# A helical minibinder against a DUF551 domain-containing protein

Our target is a DUF551 domain-containing protein, and the sequence we work with may be just one domain of it. The site is a patch of strands and neighboring loops, rich in aromatic side chains. Every structure and every effect on binding you will meet here is computed rather than measured.

Here is the target: MKQTLEEAINEIGGVHPDWDKITCFRIGFKEGARWQAKQSPWISVKERLPEENEFVICRMVSNEAIVGGYIFVSPDGLPCVATLPNFEFDDYGGYVCDMWMPMPKFN

And here is the starting binder, 94 residues long: GAEAILALFLKDPKAVLKAFRNVAQEAQDAGNNKSLAQLFKGTELLKMGYGKYRKASEGEKDKAEASLLKLIQYLQRLVAQFIKDEAERKARNN

Predicted structure:
Amino acid sequence: MKQTLEEAINEIGGVHPDWDKITCFRIGFKEGARWQAKQSPWISVKERLPEENEFVICRMVSNEAIVGGYIFVSPDGLPCVATLPNFEFDDYGGYVCDMWMPMPKFN
Amino acid sequence: GAEAILALFLKDPKAVLKAFRNVAQEAQDAGNNKSLAQLFKGTELLKMGYGKYRKASEGEKDKAEASLLKLIQYLQRLVAQFIKDEAERKARNN
């Protein structure tokens, strides 16, 4: 089960009354980063879809393959992925997506 | 026109899909992210529409073909918009 941010905030061992503001800030920042690092980056299409025209990383339902692409809702109401594979269109099927995440930044 | 493209598409769907994909690649190379996303999505919709056309019963082929025509018209509008965007960008920069 996924922990919400508010639940994580409530579980932080508090700040001590004797700590100065800089110490409290550093502890809060470290605990926030630690909590974020534990979270799965994958977002269910049932919870929300990416912004219009956002290029994202997707997981396909049929084979669990991970591909980059654009999510759109097909005329049948299914969340599908548009990608640019090499054009070998033997099945002409659609690619249904169940999970996605934003593109990671490359620093 | 779109009817001519549809006729080519039904004869050689891979060639037409590749042609629209090549425009999407041009949009990517130009940094036009809106056109890129729209062309990728539209090309995938056209591909899936061909899949439905192939599986359609004889009585449903005309409806499936009309749907393909509409998708091709849509893709043509996306290509025209991308060409317009590129012409305007070049006029501003040159």
């Amino acid at each position: 089960m996924k922990q919400t941010l508010e639940e994580a905030i409530n579980e932080i061992g508090g700040v001590h009354p004797d700590w100065d503001k800089i110490t409290c800030f550093r502890i809060g920042f470290k605990e926030g980063a630690r909590w974020q690092a534990k979270q799965s980056p994958w977002i269910s299409v049932k919870e929300r879809l990416p912004e219009e025209n956002e290029f994202v990383i997707c997981r396909m339902v049929s084979n669990e393959a991970i591909v980059g692409g654009y999510i759109f809702v097909s005329p049948d109401g299914l969340p599908c992925v548009a990608t640019l594979p090499n054009f070998e269109f033997d099945d002409y099927g659609g690619y249904v997506c169940d999970m996605w995440m934003p593109m990671p930044k490359f620093n | 026109g779109a009817e001519a493209i549809l006729a080519l598409f039904l004869k050689d769907p891979k060639a037409v899909l590749k042609a629209f994909r090549n425009v999407a690649q041009e949009a990517q190379d130009a940094g036009n992210n809106k056109s890129l996303a729209q062309l990728f999505k539209g090309t995938e919709l056209l591909k899936m529409g061909y899949g439905k056309y192939r599986k359609a019963s004889e009585g449903e082929k005309d409806k499936a073909e009309a749907s393909l025509l509409k998708l091709i018209q849509y893709l043509q509008r996306l290509v025209a918009q991308f060409i317009k965007d590129e012409a305007e960008r070049k006029a501003r920069n040159n």

The binder faces the site with helices 2 and 3. Helix 2 lies by the target loop carrying Phe87, Phe89 and Tyr92, while helix 3 crosses the target's Tyr70 and Phe72. At each step we mutate the binder and compare the result with the parent sequence, meaning the best design so far.

## Around the target's Phe87 and Tyr70

We begin with Arg21Asp + Lys34Glu. The binder's Arg21 rests against the target's Phe87, and Lys34 just grazes the target's Asn53. The calculation strongly disfavors the pair, and it yields no reliable complex to inspect. Turning two positive charges negative may sit badly with this acidic target surface, but we cannot divide the blame. The parent sequence stays.

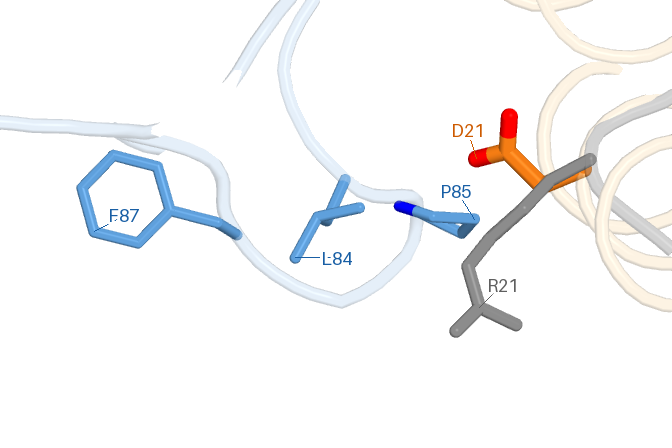
Arg21Asp near the target's Leu84, Pro85 and Phe87, with the old side chain in gray, the new one in orange and target residues in blue. Throughout, dashed lines are the polar contacts of just the one model drawn; a bond that most other predictions lack is treated as absent in the text.

Next comes Phe40Ser + Glu65Lys. Phe40, on helix 3, lies against the target's Tyr70 and Leu84; Glu65, on helix 4, has no lasting contact with the target. The result is a large predicted loss, again without a dependable binding geometry. Removing the aromatic ring is the natural suspect, though this pair alone cannot establish that.

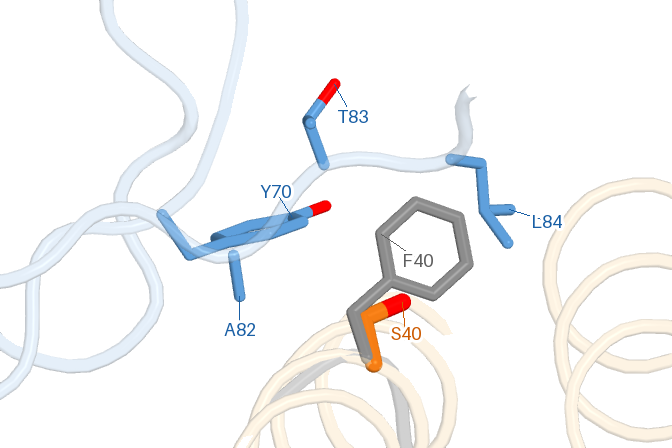
Phe40Ser, laid onto the earlier design's pose, with the target's Tyr70, Ala82, Thr83 and Leu84.

Now take Phe40Ser by itself, removing the same ring from beside the target's Tyr70 and Leu84. By the model, this design is far less likely to bind, and its placement is uncertain. So the serine is enough to do the damage in this parent sequence, perhaps by leaving a hydrophobic patch uncovered. We keep neither variant.

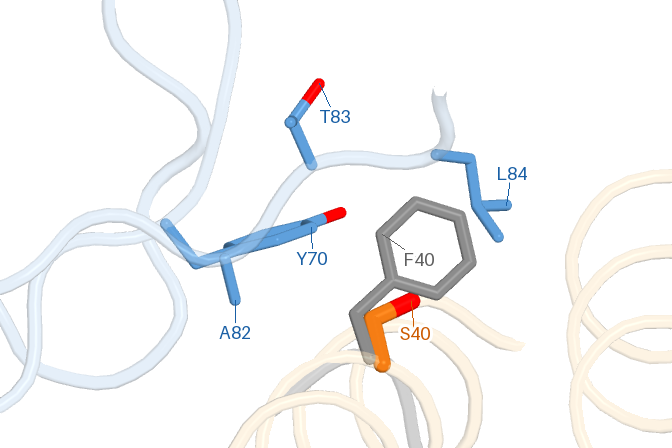
Phe40Ser alone, overlaid on the earlier design's pose, beside the target's Tyr70, Ala82, Thr83 and Leu84.

Glu3Arg reverses a charge on helix 1, where the glutamate has no regular partner on the target. The calculation is essentially indifferent. The arginine finds no partner either, which probably explains it, and we stay with the starting design.

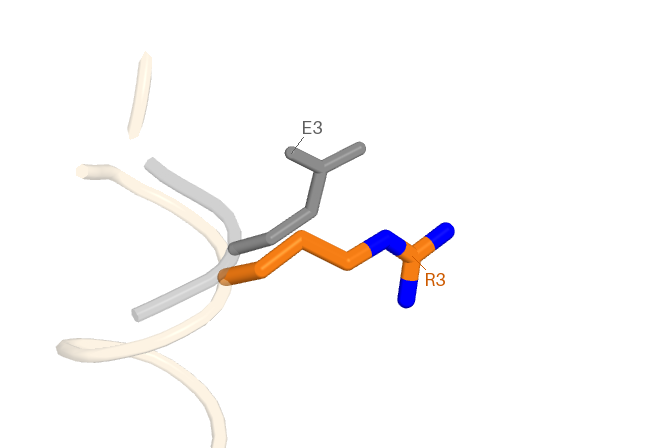
Glu3Arg, with no target residue close enough to be drawn.

The following step is Phe40Ser + Leu71Asp. Phe40, as you recall, touches the target's Tyr70 and Leu84, while Leu71 sits on helix 4, out of steady contact. This time we get a large predicted gain, and the pair becomes the parent sequence. Ser40 keeps only the Tyr70 contact, and Asp71 makes none. On helix 2, however, Arg21, Ala24 and Gln25 all come to rest on the target's Pro85, while Lys14 gives up its salt bridge to the target's Asp90.

Notice that adding Leu71Asp turns the serine variant from a predicted loss into a predicted gain. Perhaps the two mutations let the helices settle differently against the target. Their own contacts don't explain it, and we have no result for Leu71Asp alone.

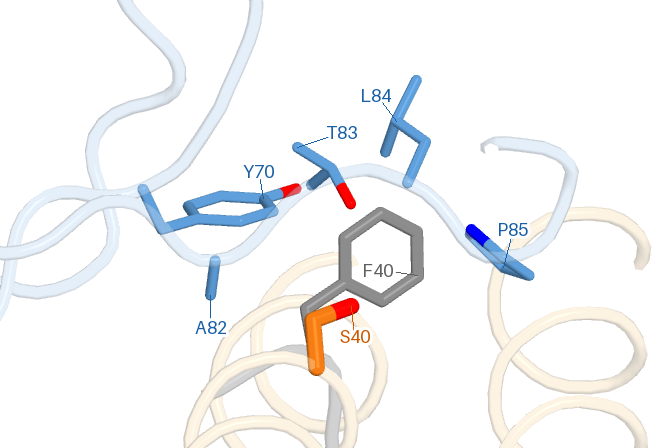
Phe40Ser with the target's Tyr70, Ala82, Thr83, Leu84 and Pro85.

## Helix 2 and the loop around the target's Pro85

Consider Arg21Tyr. In the new parent sequence, Arg21 donates hydrogen bonds to the target backbone at Pro85 and Phe87, and leans on Pro85 and Phe89. The mutation is expected to hurt. Tyrosine retains both packing contacts but neither hydrogen bond, suggesting that those bonds are the valuable part. Arginine stays.

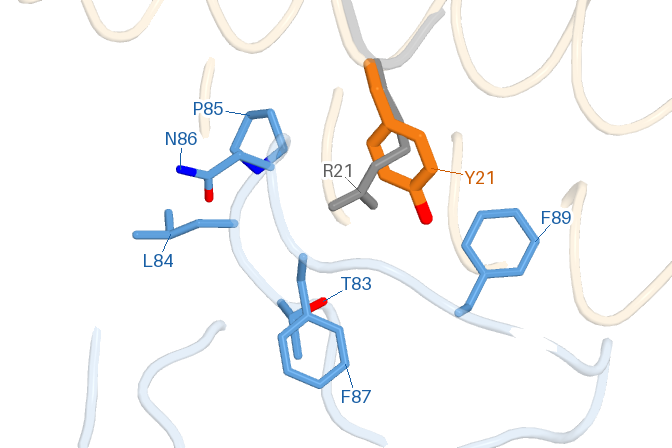
Arg21Tyr beside the target's Pro85, Phe87, Phe89 and neighboring loop residues.

With Leu17Trp + Ala37Gly we change both interface helices. Leu17 nestles against the target's Phe89 and Tyr92, and Ala37 against its Asn53 and Tyr70. The pair is heavily disfavored by the calculation and is dropped. Trp17 touches Glu88 and Phe89 but loses Tyr92, and Gly37 hardly reaches its former partners. Lys14 picks up the target's Phe89, and Arg21 forms hydrogen bonds to its Thr83, evidently without compensating. The bulky indole may fit poorly, or glycine may weaken the helix and its packing; either could be responsible.

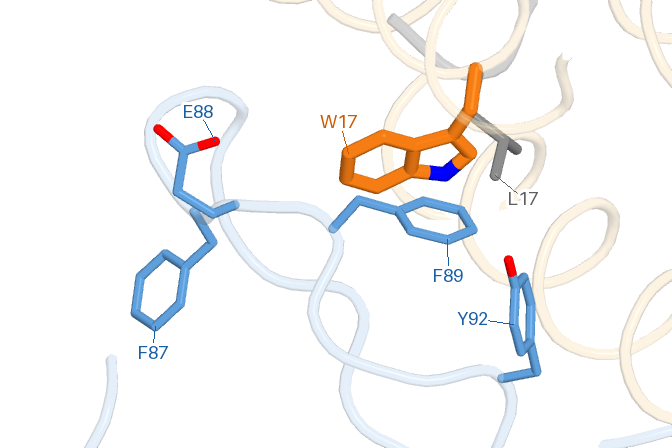
Leu17Trp with the target's Phe87, Glu88, Phe89 and Tyr92.

We return to the arginine that bonds to the target backbone at Pro85 and Phe87, now with Arg21Lys. Predicted binding is about unchanged. Lysine keeps both hydrogen bonds and the Pro85 contact, although it lets go of Phe89. Set beside the tyrosine, this suggests that the position wants a long, flexible, positive donor for backbone carbonyls. With nothing gained, we retain Arg21.

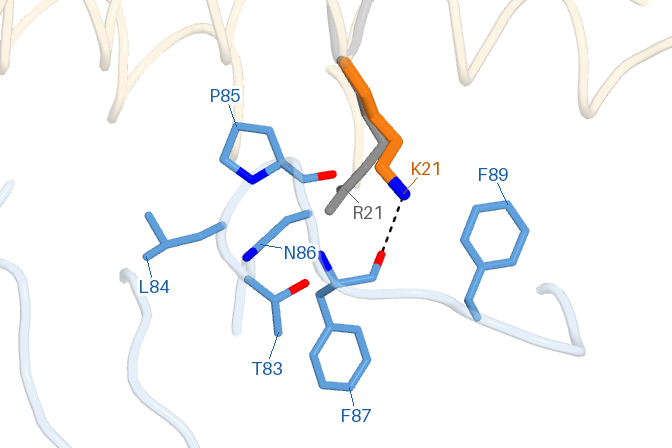
Arg21Lys next to the target's Pro85, Phe87, Phe89 and nearby loop residues.

## The edges of helix 3 and the supporting helices

Lys70Glu reverses a charge on the binder's helix 4, at a position with no persistent target contact. It is expected neither to help nor to hurt. The glutamate also stays clear of the target, so its charge presumably matters little, and the parent sequence stands.

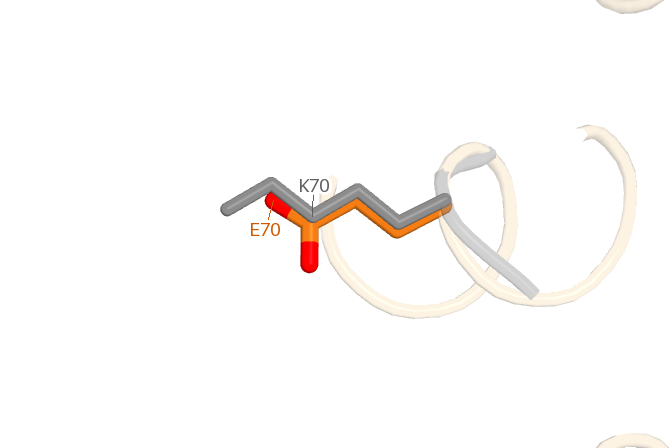
Lys70Glu, with no target residue near enough to appear.

Then we have Gln38Met + Arg54Tyr, both on helix 3. Gln38 brushes the target's Asn53, and Arg54 lies against its Tyr92. The design is much less likely to bind, by the model, so we leave it behind. Neither new side chain holds a contact with the target. Losing the arginine beside an aromatic ring is a plausible cause, but the methionine may contribute too.

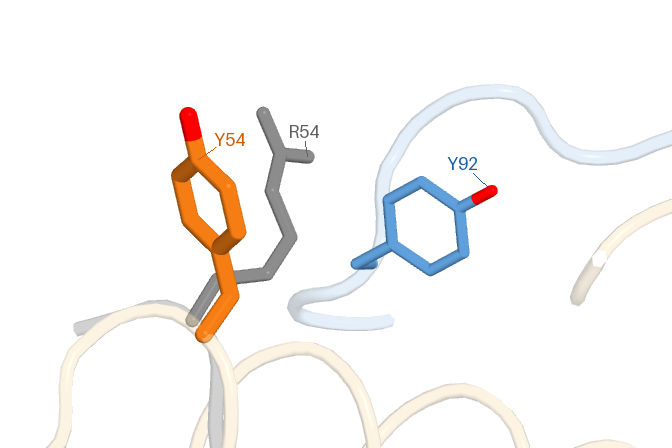
Arg54Tyr with the target's Tyr92.

Phe9Leu shrinks a hydrophobic residue on helix 1 that does not engage the target. There is no appreciable predicted gain or loss. Leucine is likewise outside the interface and probably serves the fold about as well. We keep Phe9.

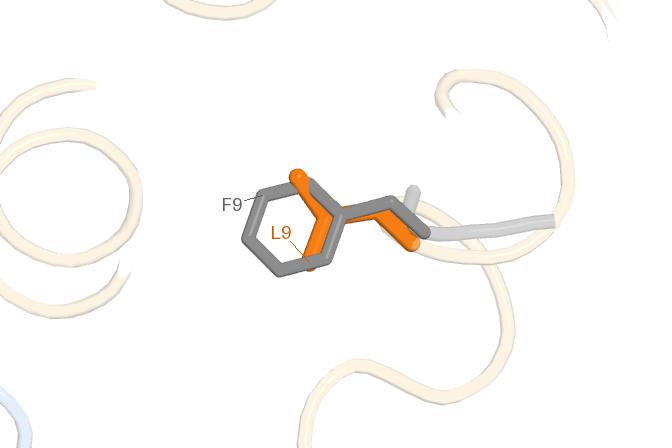
Phe9Leu, with no target residue within drawing range.

## Helix 3 over the target's Phe72

Now for Glu44Tyr + Met48Ile. Glu44 lies on the target's Phe72 and Ala82, and Met48 reaches its Phe72, Cys80 and Gly94. Together, the mutations give a predicted loss and are not carried forward. Tyr44 keeps the old contacts, adds Cys80, Val81, Gly94 and Tyr95, and forms a hydrogen bond to the Tyr95 backbone. Ile48, meanwhile, only skims the target from Tyr92 to Gly94. The branched isoleucine may lack methionine's reach, or the tyrosine may crowd it out. Either way, more contacts at one position do not guarantee a better design.

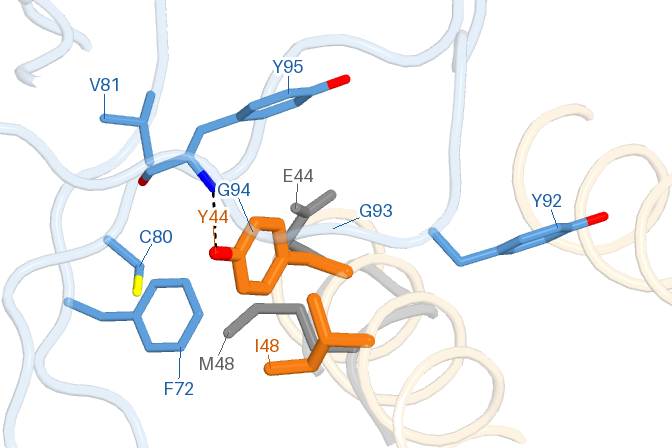
Glu44Tyr + Met48Ile with the target's Phe72, Cys80, Val81 and Tyr92 through Tyr95.

Met48Phe changes only the methionine that meets the target's Phe72, Cys80 and Gly94. The calculation disfavors it. The ring lies against the target's Pro75 and Asp76 instead. Elsewhere, the binder's Leu17 loses Phe89 and Tyr92, and its Lys47 loses Phe89. A slender, flexible chain seems to fit here in a way that a rigid ring does not, so Met48 remains.

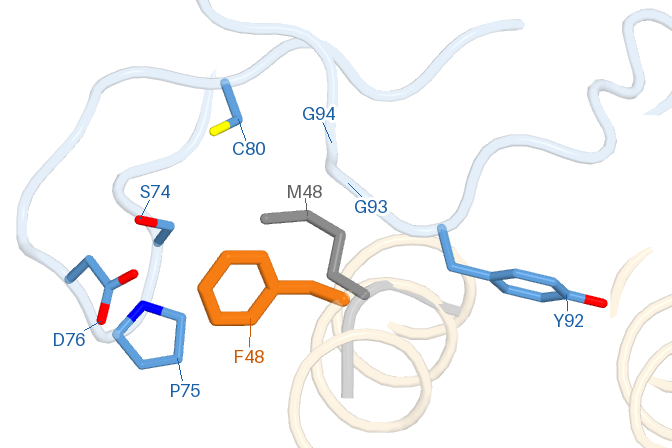
Met48Phe between the target's Ser74 through Asp76, Cys80 and Tyr92 through Gly94.

## Helix 4 and the two flanks of helix 3

Leu68Ile alters a helix 4 residue with no stable link to the target. By the model, the binder is about as likely to bind as before. Isoleucine makes no target contact either, and its similar size and hydrophobicity probably make it an easy substitute. The parent sequence is unchanged.

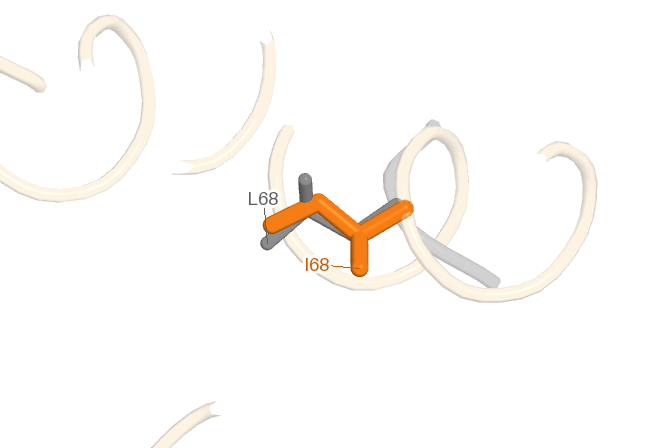
Leu68Ile, with no target residue close enough to show.

Ala37Ser adds a hydroxyl to the small side chain lying against the target's Asn53 and Tyr70. This mutation is expected to help, and it joins the parent sequence. Serine keeps both contacts and adds a hydrogen bond to Asn53. One turn away, the binder's Asn33 now rests on Tyr70 and forms hydrogen bonds to it and to the Asn53 backbone. In exchange, Ser40 loses Tyr70 and Lys41 loses its hydrogen bond to Asn53. The likely benefit is a small polar network, with serine preserving the close fit that glycine lost.

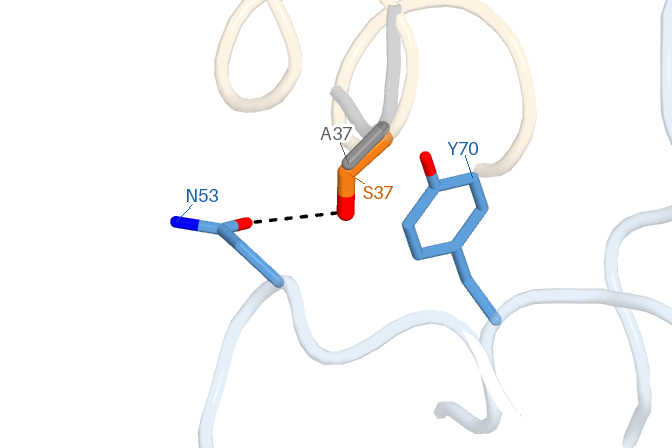
Ala37Ser with the target's Asn53 and Tyr70.

In Pro13Arg + Leu45Gln, we replace a helix 2 proline touching the target's Tyr92 and a helix 3 leucine covering its Phe72 and Pro75. The predicted loss is large, and the model cannot place the binder with confidence. Both mutations put polar groups where nonpolar ones met rings, which may be the trouble, though we cannot separate them. The pair is set aside.

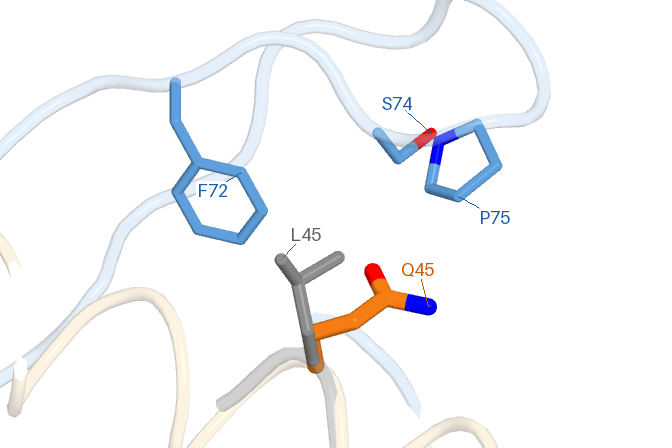
Leu45Gln, laid onto the earlier design's pose, with the target's Phe72, Ser74 and Pro75.

## What this target wants

The best design overall carries Ala37Ser + Phe40Ser + Leu71Asp. The calculation strongly favors it over the start and is confident of its interface.

Here is its sequence: GAEAILALFLKDPKAVLKAFRNVAQEAQDAGNNKSLSQLSKGTELLKMGYGKYRKASEGEKDKAEASLLKDIQYLQRLVAQFIKDEAERKARNN

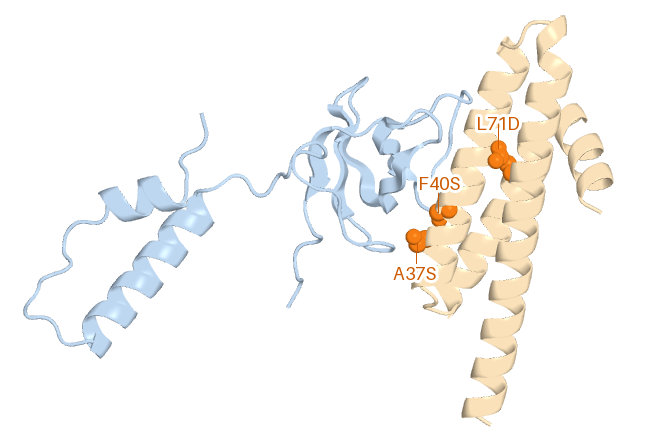
The whole final complex, with the target in pale blue, the binder in pale orange and the side chains that differ from the start as orange spheres.

The predictions favor a binder that covers the target's rings with well-fitted side chains. On helix 2, Pro13 and Leu17 meet Tyr92, with Leu17 also on Phe89. On helix 3, Leu36 meets Tyr70, Leu45 meets Phe72, and Lys47, Tyr50 and Arg54 gather around Tyr92. Binder position 48 does best with flexible methionine. Support for the others is less direct, since they were changed only in pairs or not at all.

The model also favors well-placed hydrogen bonds: arginine or lysine at binder position 21 for the target's loop backbone, and a small serine at 37, working with Asn33, for the target's Asn53 and Tyr70. Serine at binder position 40 is favored only in company with Asp71, and the single mutations tried on helices 1 and 4 change little.

The predictions advise against aromatic rings at binder positions 21 and 48, and against removing Phe40 on its own. With less certainty about which mutation is at fault, they also discourage acids at 21 and 34, polar replacements at 13 and 45, tryptophan at 17, glycine at 37, methionine at 38, isoleucine at 48 and tyrosine at 44 or 54.